Editing a minibinder against a Dialister micraerophilus helix-turn-helix protein

The target, a DNA-binding helix-turn-helix protein: MNKKSISVEKTDAVEYMRSFLTEEEKTVLDFQTKLICQFIEARKKQGISQRKLAELTEMKQPSIAKIEKEVTCPQINTLIKLLLPLGKTLAVVPIEK

The starting minibinder: GEELDEAIEILIEELQEMLEELRELIAEEEDIERLYTAREVAYGLAYLLRRFIEERENGDDDELEELVEELAEVYKAFARFIKEQLDDDDDDDD

Predicted starting complex, target first:
Amino acid sequence: MNKKSISVEKTDAVEYMRSFLTEEEKTVLDFQTKLICQFIEARKKQGISQRKLAELTEMKQPSIAKIEKEVTCPQINTLIKLLLPLGKTLAVVPIEK
Amino acid sequence: GEELDEAIEILIEELQEMLEELRELIAEEEDIERLYTAREVAYGLAYLLRRFIEERENGDDDELEELVEELAEVYKAFARFIKEQLDDDDDDDD
């Protein structure tokens, strides 16, 4: 059992929030959500704590905790800095049909 | 007028407080799937708040009345969502 009462299955609040957005805005929202969650997932899968990542990047641990807690997307240079020790990067890719 | 503008400000502040509650839930969430959902909702709320603030600055009275109605509905929807997050330990036996 890996699910709780938090439902991803389009709760009324989620669907109502999205009804205010254009398709472009939904795309940005979905991308920013996916990007930060992929970073968190990559860090956790590699068994690297926020403290260890702070050491690897010469950042302060509270700064990394804030990035993972905050709902805004950090600057690209910050993301690349965090992703490098995880063996990952960012790239421009084609949109597929 | 001033009463409409005050109502809008109060609703925006309430939604900002809800966003902070979501940030705290995100900080404590250990399940990746639930983290994805919570962040999606929080990003969306943050995005809507920015847009509502911009609309407040540019709206006439008719547009501001519509803004109040939209803010109130967003508040009700997210208040329910946050309540559901507080019950995420399966204590909904009622």

The binder's second helix lies across target Leu29, Thr33, Ile36, Cys37, Ile40 and Val71. Its first helix meets target Lys69 and Glu70, and its third covers target Ala13, Tyr16, Met17 and Phe20. All structures and outcomes here are predicted by computer, and none is measured. Each step edits the binder that ranks best so far, the current lead, and only edits that improve on it are kept.

1. What happens with Glu33 to Ser in the second helix and Asp87 to His in the tail, where neither original residue holds the target steadily? Predicted binding is unchanged. The replacements find no lasting partner either, which probably explains the indifference.

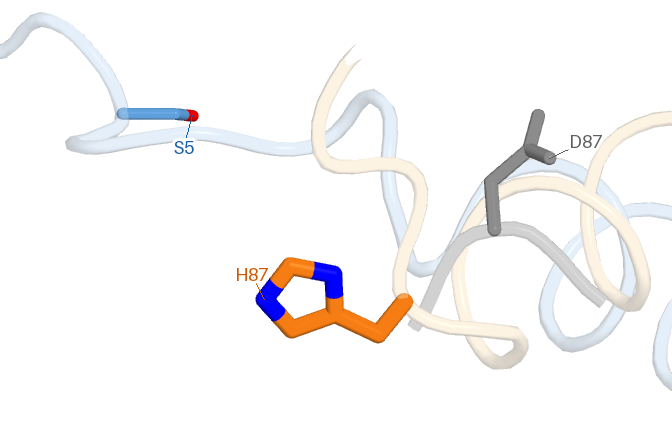
Asp87 to His near target Ser5, with the old side chain gray, the new one orange and the target blue. Here and below, any dashes link polar atoms that lie close in one sampled model; the text goes by what most predictions agree on, which may be fewer bonds.

2. How about Ala27 to Lys in the first helix, against target Lys69, with Arg34 to Gln in the second, against target Lys4 and Ile6? The design ranks worse. No reliable bound arrangement emerges, so repulsion between the new lysine and target Lys69 is only a guess.

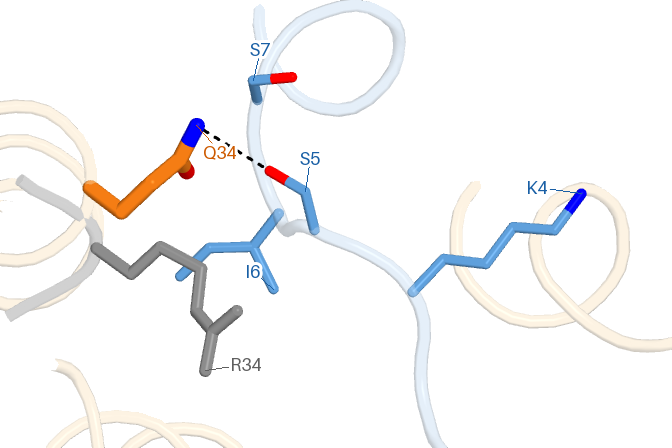
Arg34 to Gln beside target Lys4 and Ile6.

3. Binder Arg39 lies on target Ile36 and Cys37 and hydrogen-bonds to the backbone of target Glu68 and Glu70. What follows from Arg39 to His, with Asp88 to Ala in the unengaged tail? The predicted effect is neutral. Histidine keeps those contacts except the Glu70 bond, suggesting that bond is dispensable.

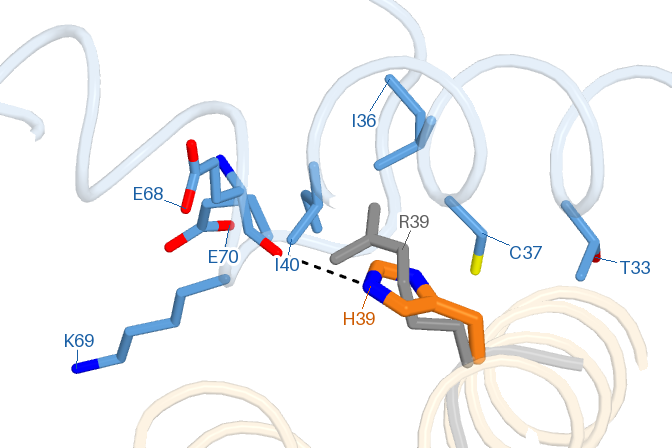
Arg39 to His among target Ile36, Cys37, Glu68 and Glu70.

4. In the second helix, Tyr47 touches target Leu21 and hydrogen-bonds to target Glu25. How does Tyr47 to Phe fare, with Asp88 to His in the tail? It ranks about level. Phenylalanine rests against target Glu25 and Val28 while His88 stays free, so the hydroxyl appears unnecessary.

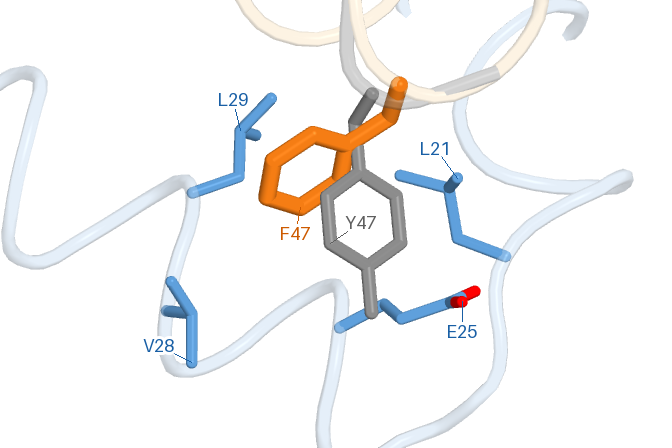
Tyr47 to Phe beside target Leu21, Glu25 and Val28.

5. What of Glu20 to Leu, where the first helix grazes target Lys69, with Asp90 to Arg in the free tail? Predicted binding stays the same. Neither new residue engages the target steadily, so both positions seem peripheral.

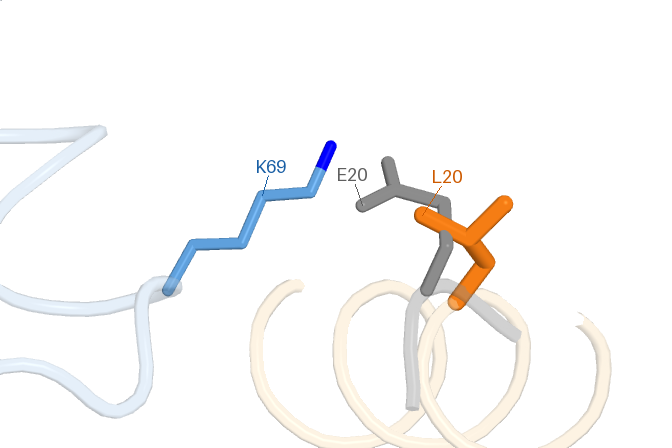
Glu20 to Leu near target Lys69.

6. Binder Tyr36 leans on target Lys34 and Cys37, and Val74, in the third helix, on target Phe20. What do Tyr36 to Phe and Val74 to His do? The pair underperforms in silico, and its placement is too uncertain to read. A polar histidine may suit that hydrophobic patch poorly, though the lost hydroxyl could also matter.

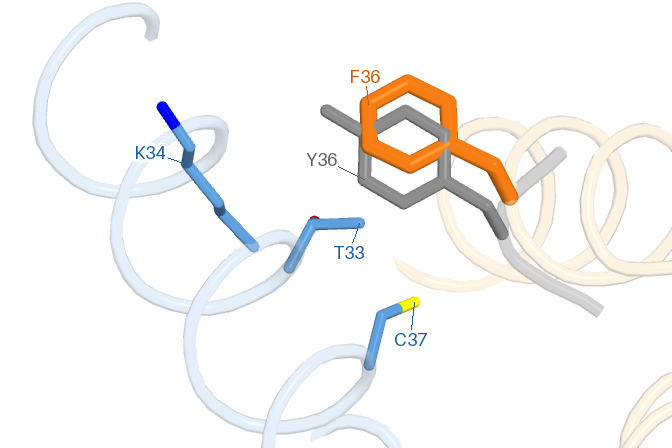
Tyr36 to Phe beside target Thr33, Lys34 and Cys37.

7. Binder Tyr43 spans target Leu29, Gln32, Thr33, Val71 and Thr72, hydrogen-bonding to the Val71 backbone. What if Tyr43 to Phe joins Arg39 to Gln, altering that other backbone-bonding residue too? The ranking holds steady. Phe43 meets target Gln32, Thr33, Ile36 and Val71, and Gln39 retains target Cys37. Their backbone bonds vanish, perhaps offset by a new one from binder Arg23 to target Lys69.

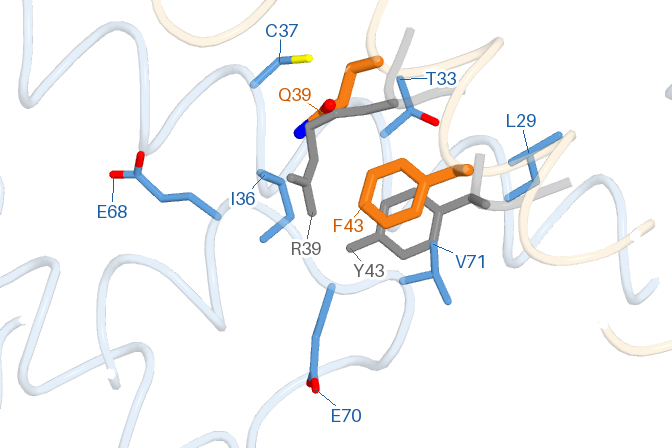
Tyr43 to Phe and Arg39 to Gln among target Thr33, Ile36, Cys37 and Val71.

8. Gly44, in the second helix, only brushes target Met17 and Leu29, while Phe78, in the third, touches that same methionine. Where do Gly44 to His and Phe78 to Met take us? Predicted binding is improved, and this becomes the current lead. His44 reaches target Val14, Met17 and Leu29 and hydrogen-bonds to target Arg18, which loses its salt bridge to binder Glu40. Met78 keeps the methionine contact. Filling the space over glycine plausibly helps, although neither edit is tested alone.

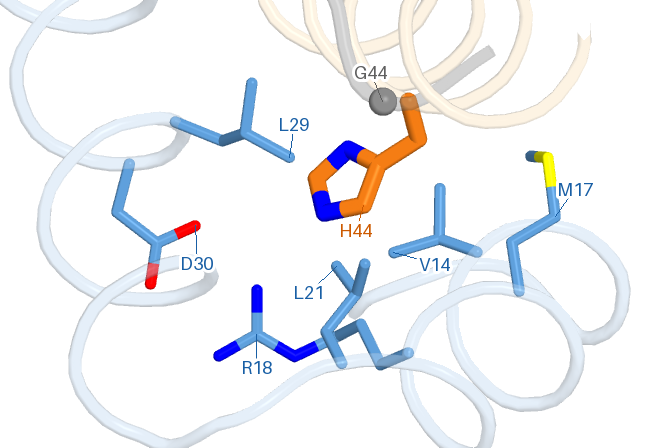
Gly44 to His among target Val14, Met17, Arg18 and Leu29.

9. Binder Leu35 sits against target Ile40, and Tyr47 now covers target Leu21, Glu25 and Leu29. What comes of Leu35 to Met with Tyr47 to Ala? Predicted binding is unchanged. Met35 touches target Cys37 and Ile40, while Ala47 keeps only target Leu29. The aromatic ring seems expendable, unless the methionine compensates.

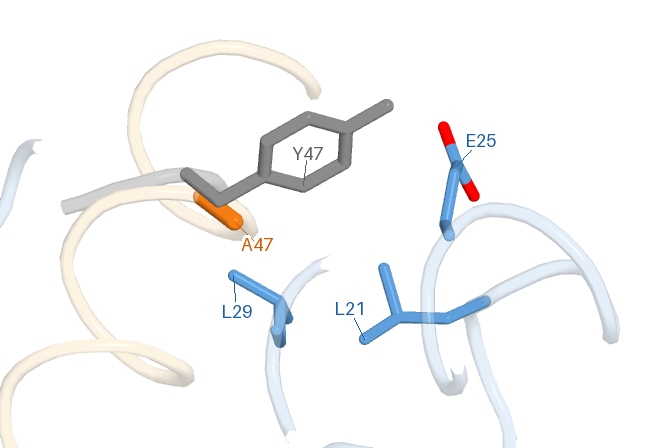
Tyr47 to Ala beside target Leu21, Glu25 and Leu29.

10. Binder Tyr43 now contacts target Gln32, Thr33, Val71 and the Thr72 backbone, and the binder's own Glu70 abuts target Phe20. How do Tyr43 to Arg and Glu70 to Ala compare? They rank far better and enter the current lead. Arg43 lies along target Leu29 and hydrogen-bonds to target Gln32, while Ala70 still touches target Phe20. Arginine may suit this partly polar surface, and removing a charge beside an aromatic ring may help as well.

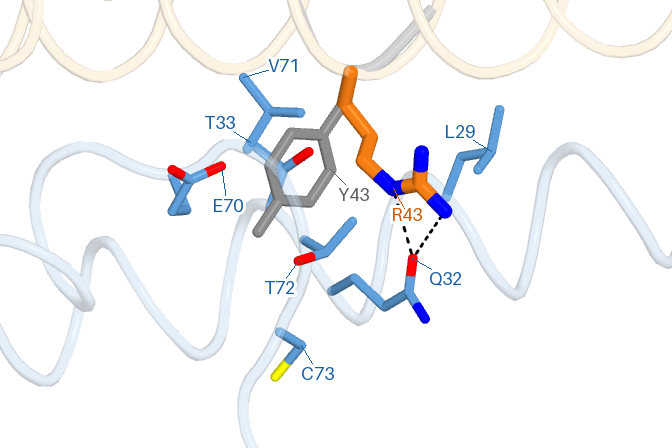
Tyr43 to Arg among target Leu29, Gln32, Thr33 and Val71.

11. And Val41 to Ala, against target Val14, with Glu73 to Leu, against target Tyr16? The predicted effect is neutral. Ala41 only skims target Val14 and Met17, and Leu73 stays on the tyrosine, suggesting some latitude at both positions.

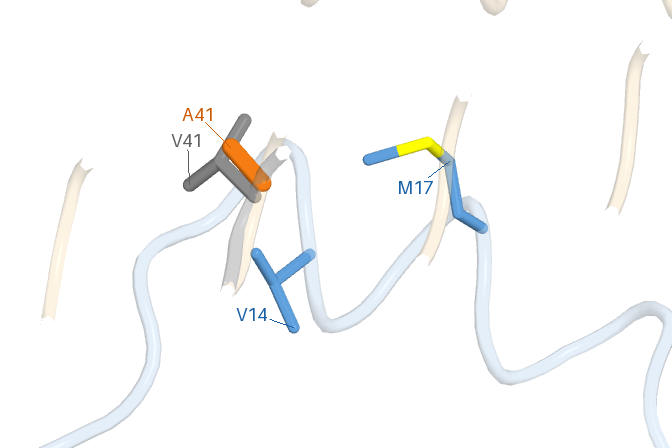
Val41 to Ala near target Val14 and Met17.

12. Binder Glu40 touches target Val14 and sits near the like-charged target Asp30, while Tyr47 still bonds to target Glu25. What would you expect from Glu40 to Trp with Tyr47 to Gly? Predicted binding is greatly reduced. Trp40 contacts target Val14, Arg18 and Thr33 and hydrogen-bonds to Asp30, but Gly47 loses hold of the target. Since alanine is tolerated there, glycine may remove the remaining packing or loosen the helix; tryptophan's bulk could also be responsible.

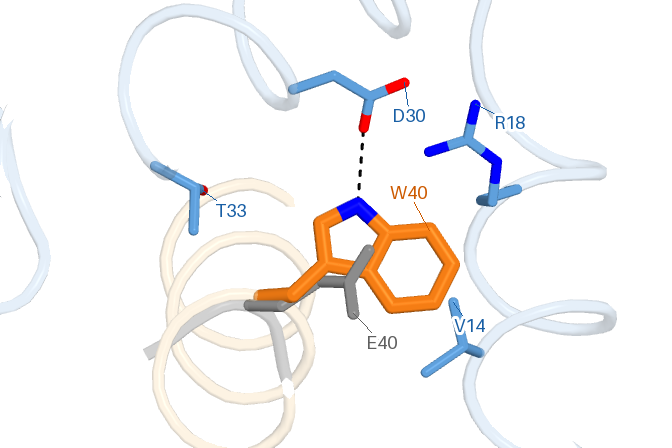
Glu40 to Trp among target Val14, Arg18, Asp30 and Thr33.

13. In a binder loop, the backbone of Glu29 hydrogen-bonds to target Lys44. What does Glu29 to Met bring, together with Leu35 to Tyr against target Ile40? The design ranks far worse, and the model cannot place it dependably. Tyrosine may be too bulky where leucine and methionine fit, though the loop edit remains a suspect.

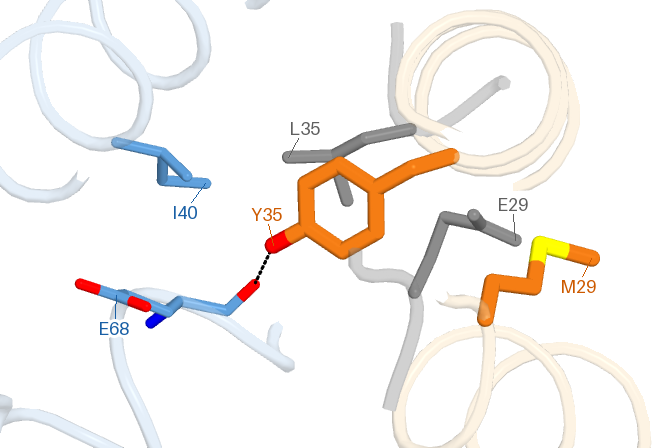
Leu35 to Tyr and Glu29 to Met, with target Ile40 and Glu68.

14. What about Leu35 to Glu, again facing target Ile40, with Met78 to Gln, where contact with target Ala13 and Met17 is now faint? The predicted effect is strongly negative. The binder shifts, and neither new residue keeps a partner. Putting a charge against isoleucine is a likely cost, possibly compounded by the polar glutamine.

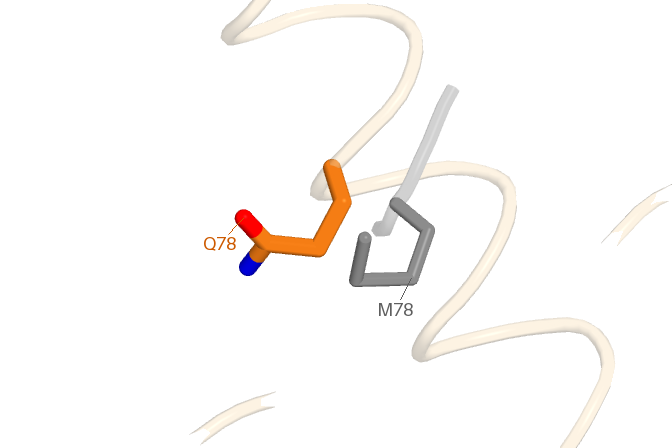
Met78 to Gln, with the old binder overlaid on the new pose and no target residue near enough to draw.

15. Binder Leu48 meets target Met17 and Phe20, and Val74 now meets target Tyr16 and Met17. How do Leu48 to Phe and Val74 to Glu perform? They underperform badly in silico. Phe48 retains its partners, but Glu74 touches only target Ala13, and neighboring hydrophobic contacts fall away. The patch probably disfavors a carboxylate, though the larger ring may also crowd it.

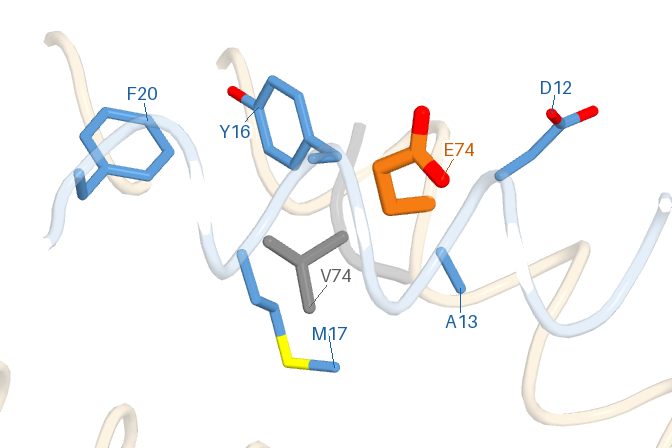
Val74 to Glu near target Ala13, Tyr16, Met17 and Phe20.

16. What if Arg39 to His returns, beside target Ile36, Cys37, Glu68 and Glu70, this time with Val74 to Met against target Tyr16 and Met17? The pair outperforms the current lead in silico and is carried forward. His39 again gives up only the Glu70 bond, Met74 keeps valine's partners, and binder Arg43 moves its hydrogen bonding to target Thr33 and the Val71 backbone. Given the neutral result in step 3, a snugger methionine may explain the gain, but the surrounding design has also changed.

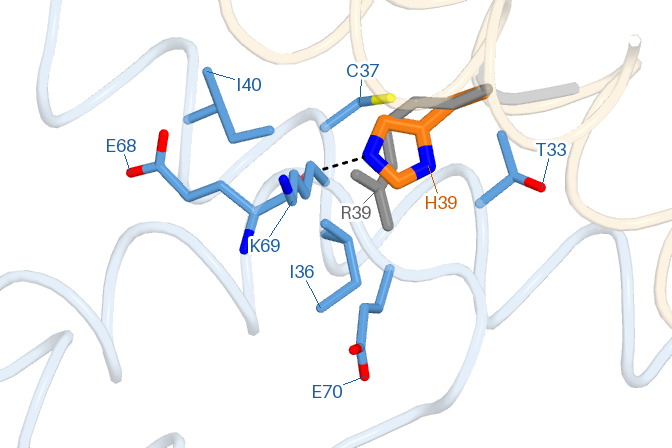
Arg39 to His beside target Thr33, Ile36, Cys37 and Glu68.

17. Binder His39 lies on target Ile36 and Cys37 and bonds to the target Glu68 backbone, while Arg80, in the third helix, scarcely reaches target Thr11. What results from His39 to Phe with Arg80 to Lys? Predicted binding is sharply reduced. Phe39 adds target Thr33 but loses the bond, Lys80 sits free, and binder Arg23 loses its salt bridge to target Glu70. Glutamine is tolerated without the backbone bond, so the ring's bulk or nonpolar character is a likelier cause, though unproven.

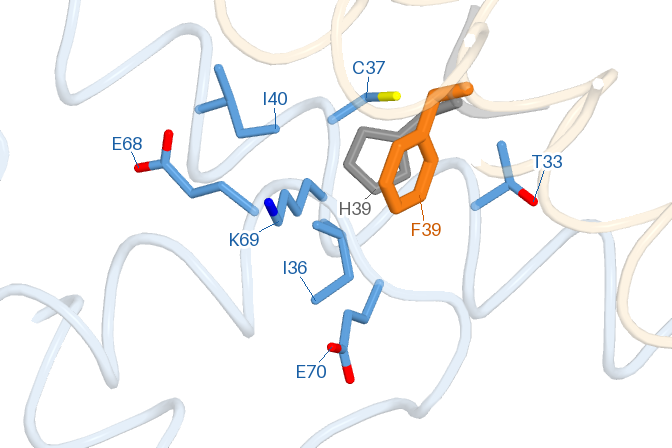
His39 to Phe among target Thr33, Ile36, Cys37 and Glu68.

The best design comes from step 16 and ranks far better than the start in predicted binding. It carries Arg39 to His, Tyr43 to Arg, Gly44 to His, Glu70 to Ala, Val74 to Met and Phe78 to Met.

Its sequence: GEELDEAIEILIEELQEMLEELRELIAEEEDIERLYTAHEVARHLAYLLRRFIEERENGDDDELEELVEALAEMYKAMARFIKEQLDDDDDDDD

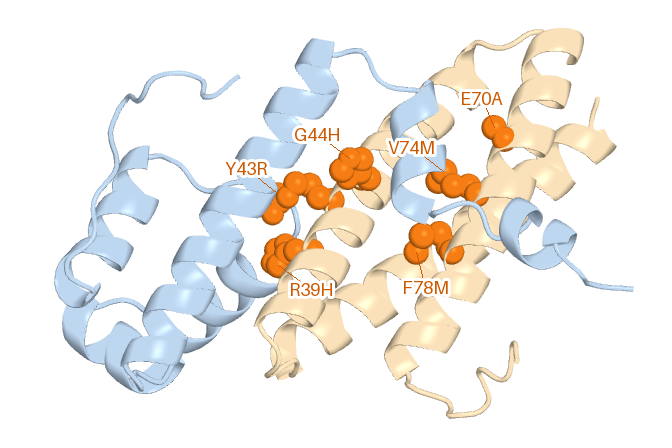
The final complex, with the target pale blue, the binder pale orange and the changed side chains as orange spheres.

So what does this target want? Allowing that the edits all come in pairs, the predictions favor a second helix that mixes packing with hydrogen bonding: histidine at binder position 39 near target Cys37 and Glu68, arginine at 43 reaching target Thr33 and Val71, and histidine at 44 beside target Met17 and Arg18. Around these they favor aliphatic side chains: leucine or methionine at 35 against target Ile40, and binder Leu48, Ala70 and Met74 over target Tyr16, Met17 and Phe20. Binder position 47 accepts tyrosine, phenylalanine or alanine, and tail edits show little effect. The predictions disfavor designs with glutamate or tyrosine at 35, phenylalanine at 39, histidine or glutamate at 74, or tryptophan at 40 combined with glycine at 47.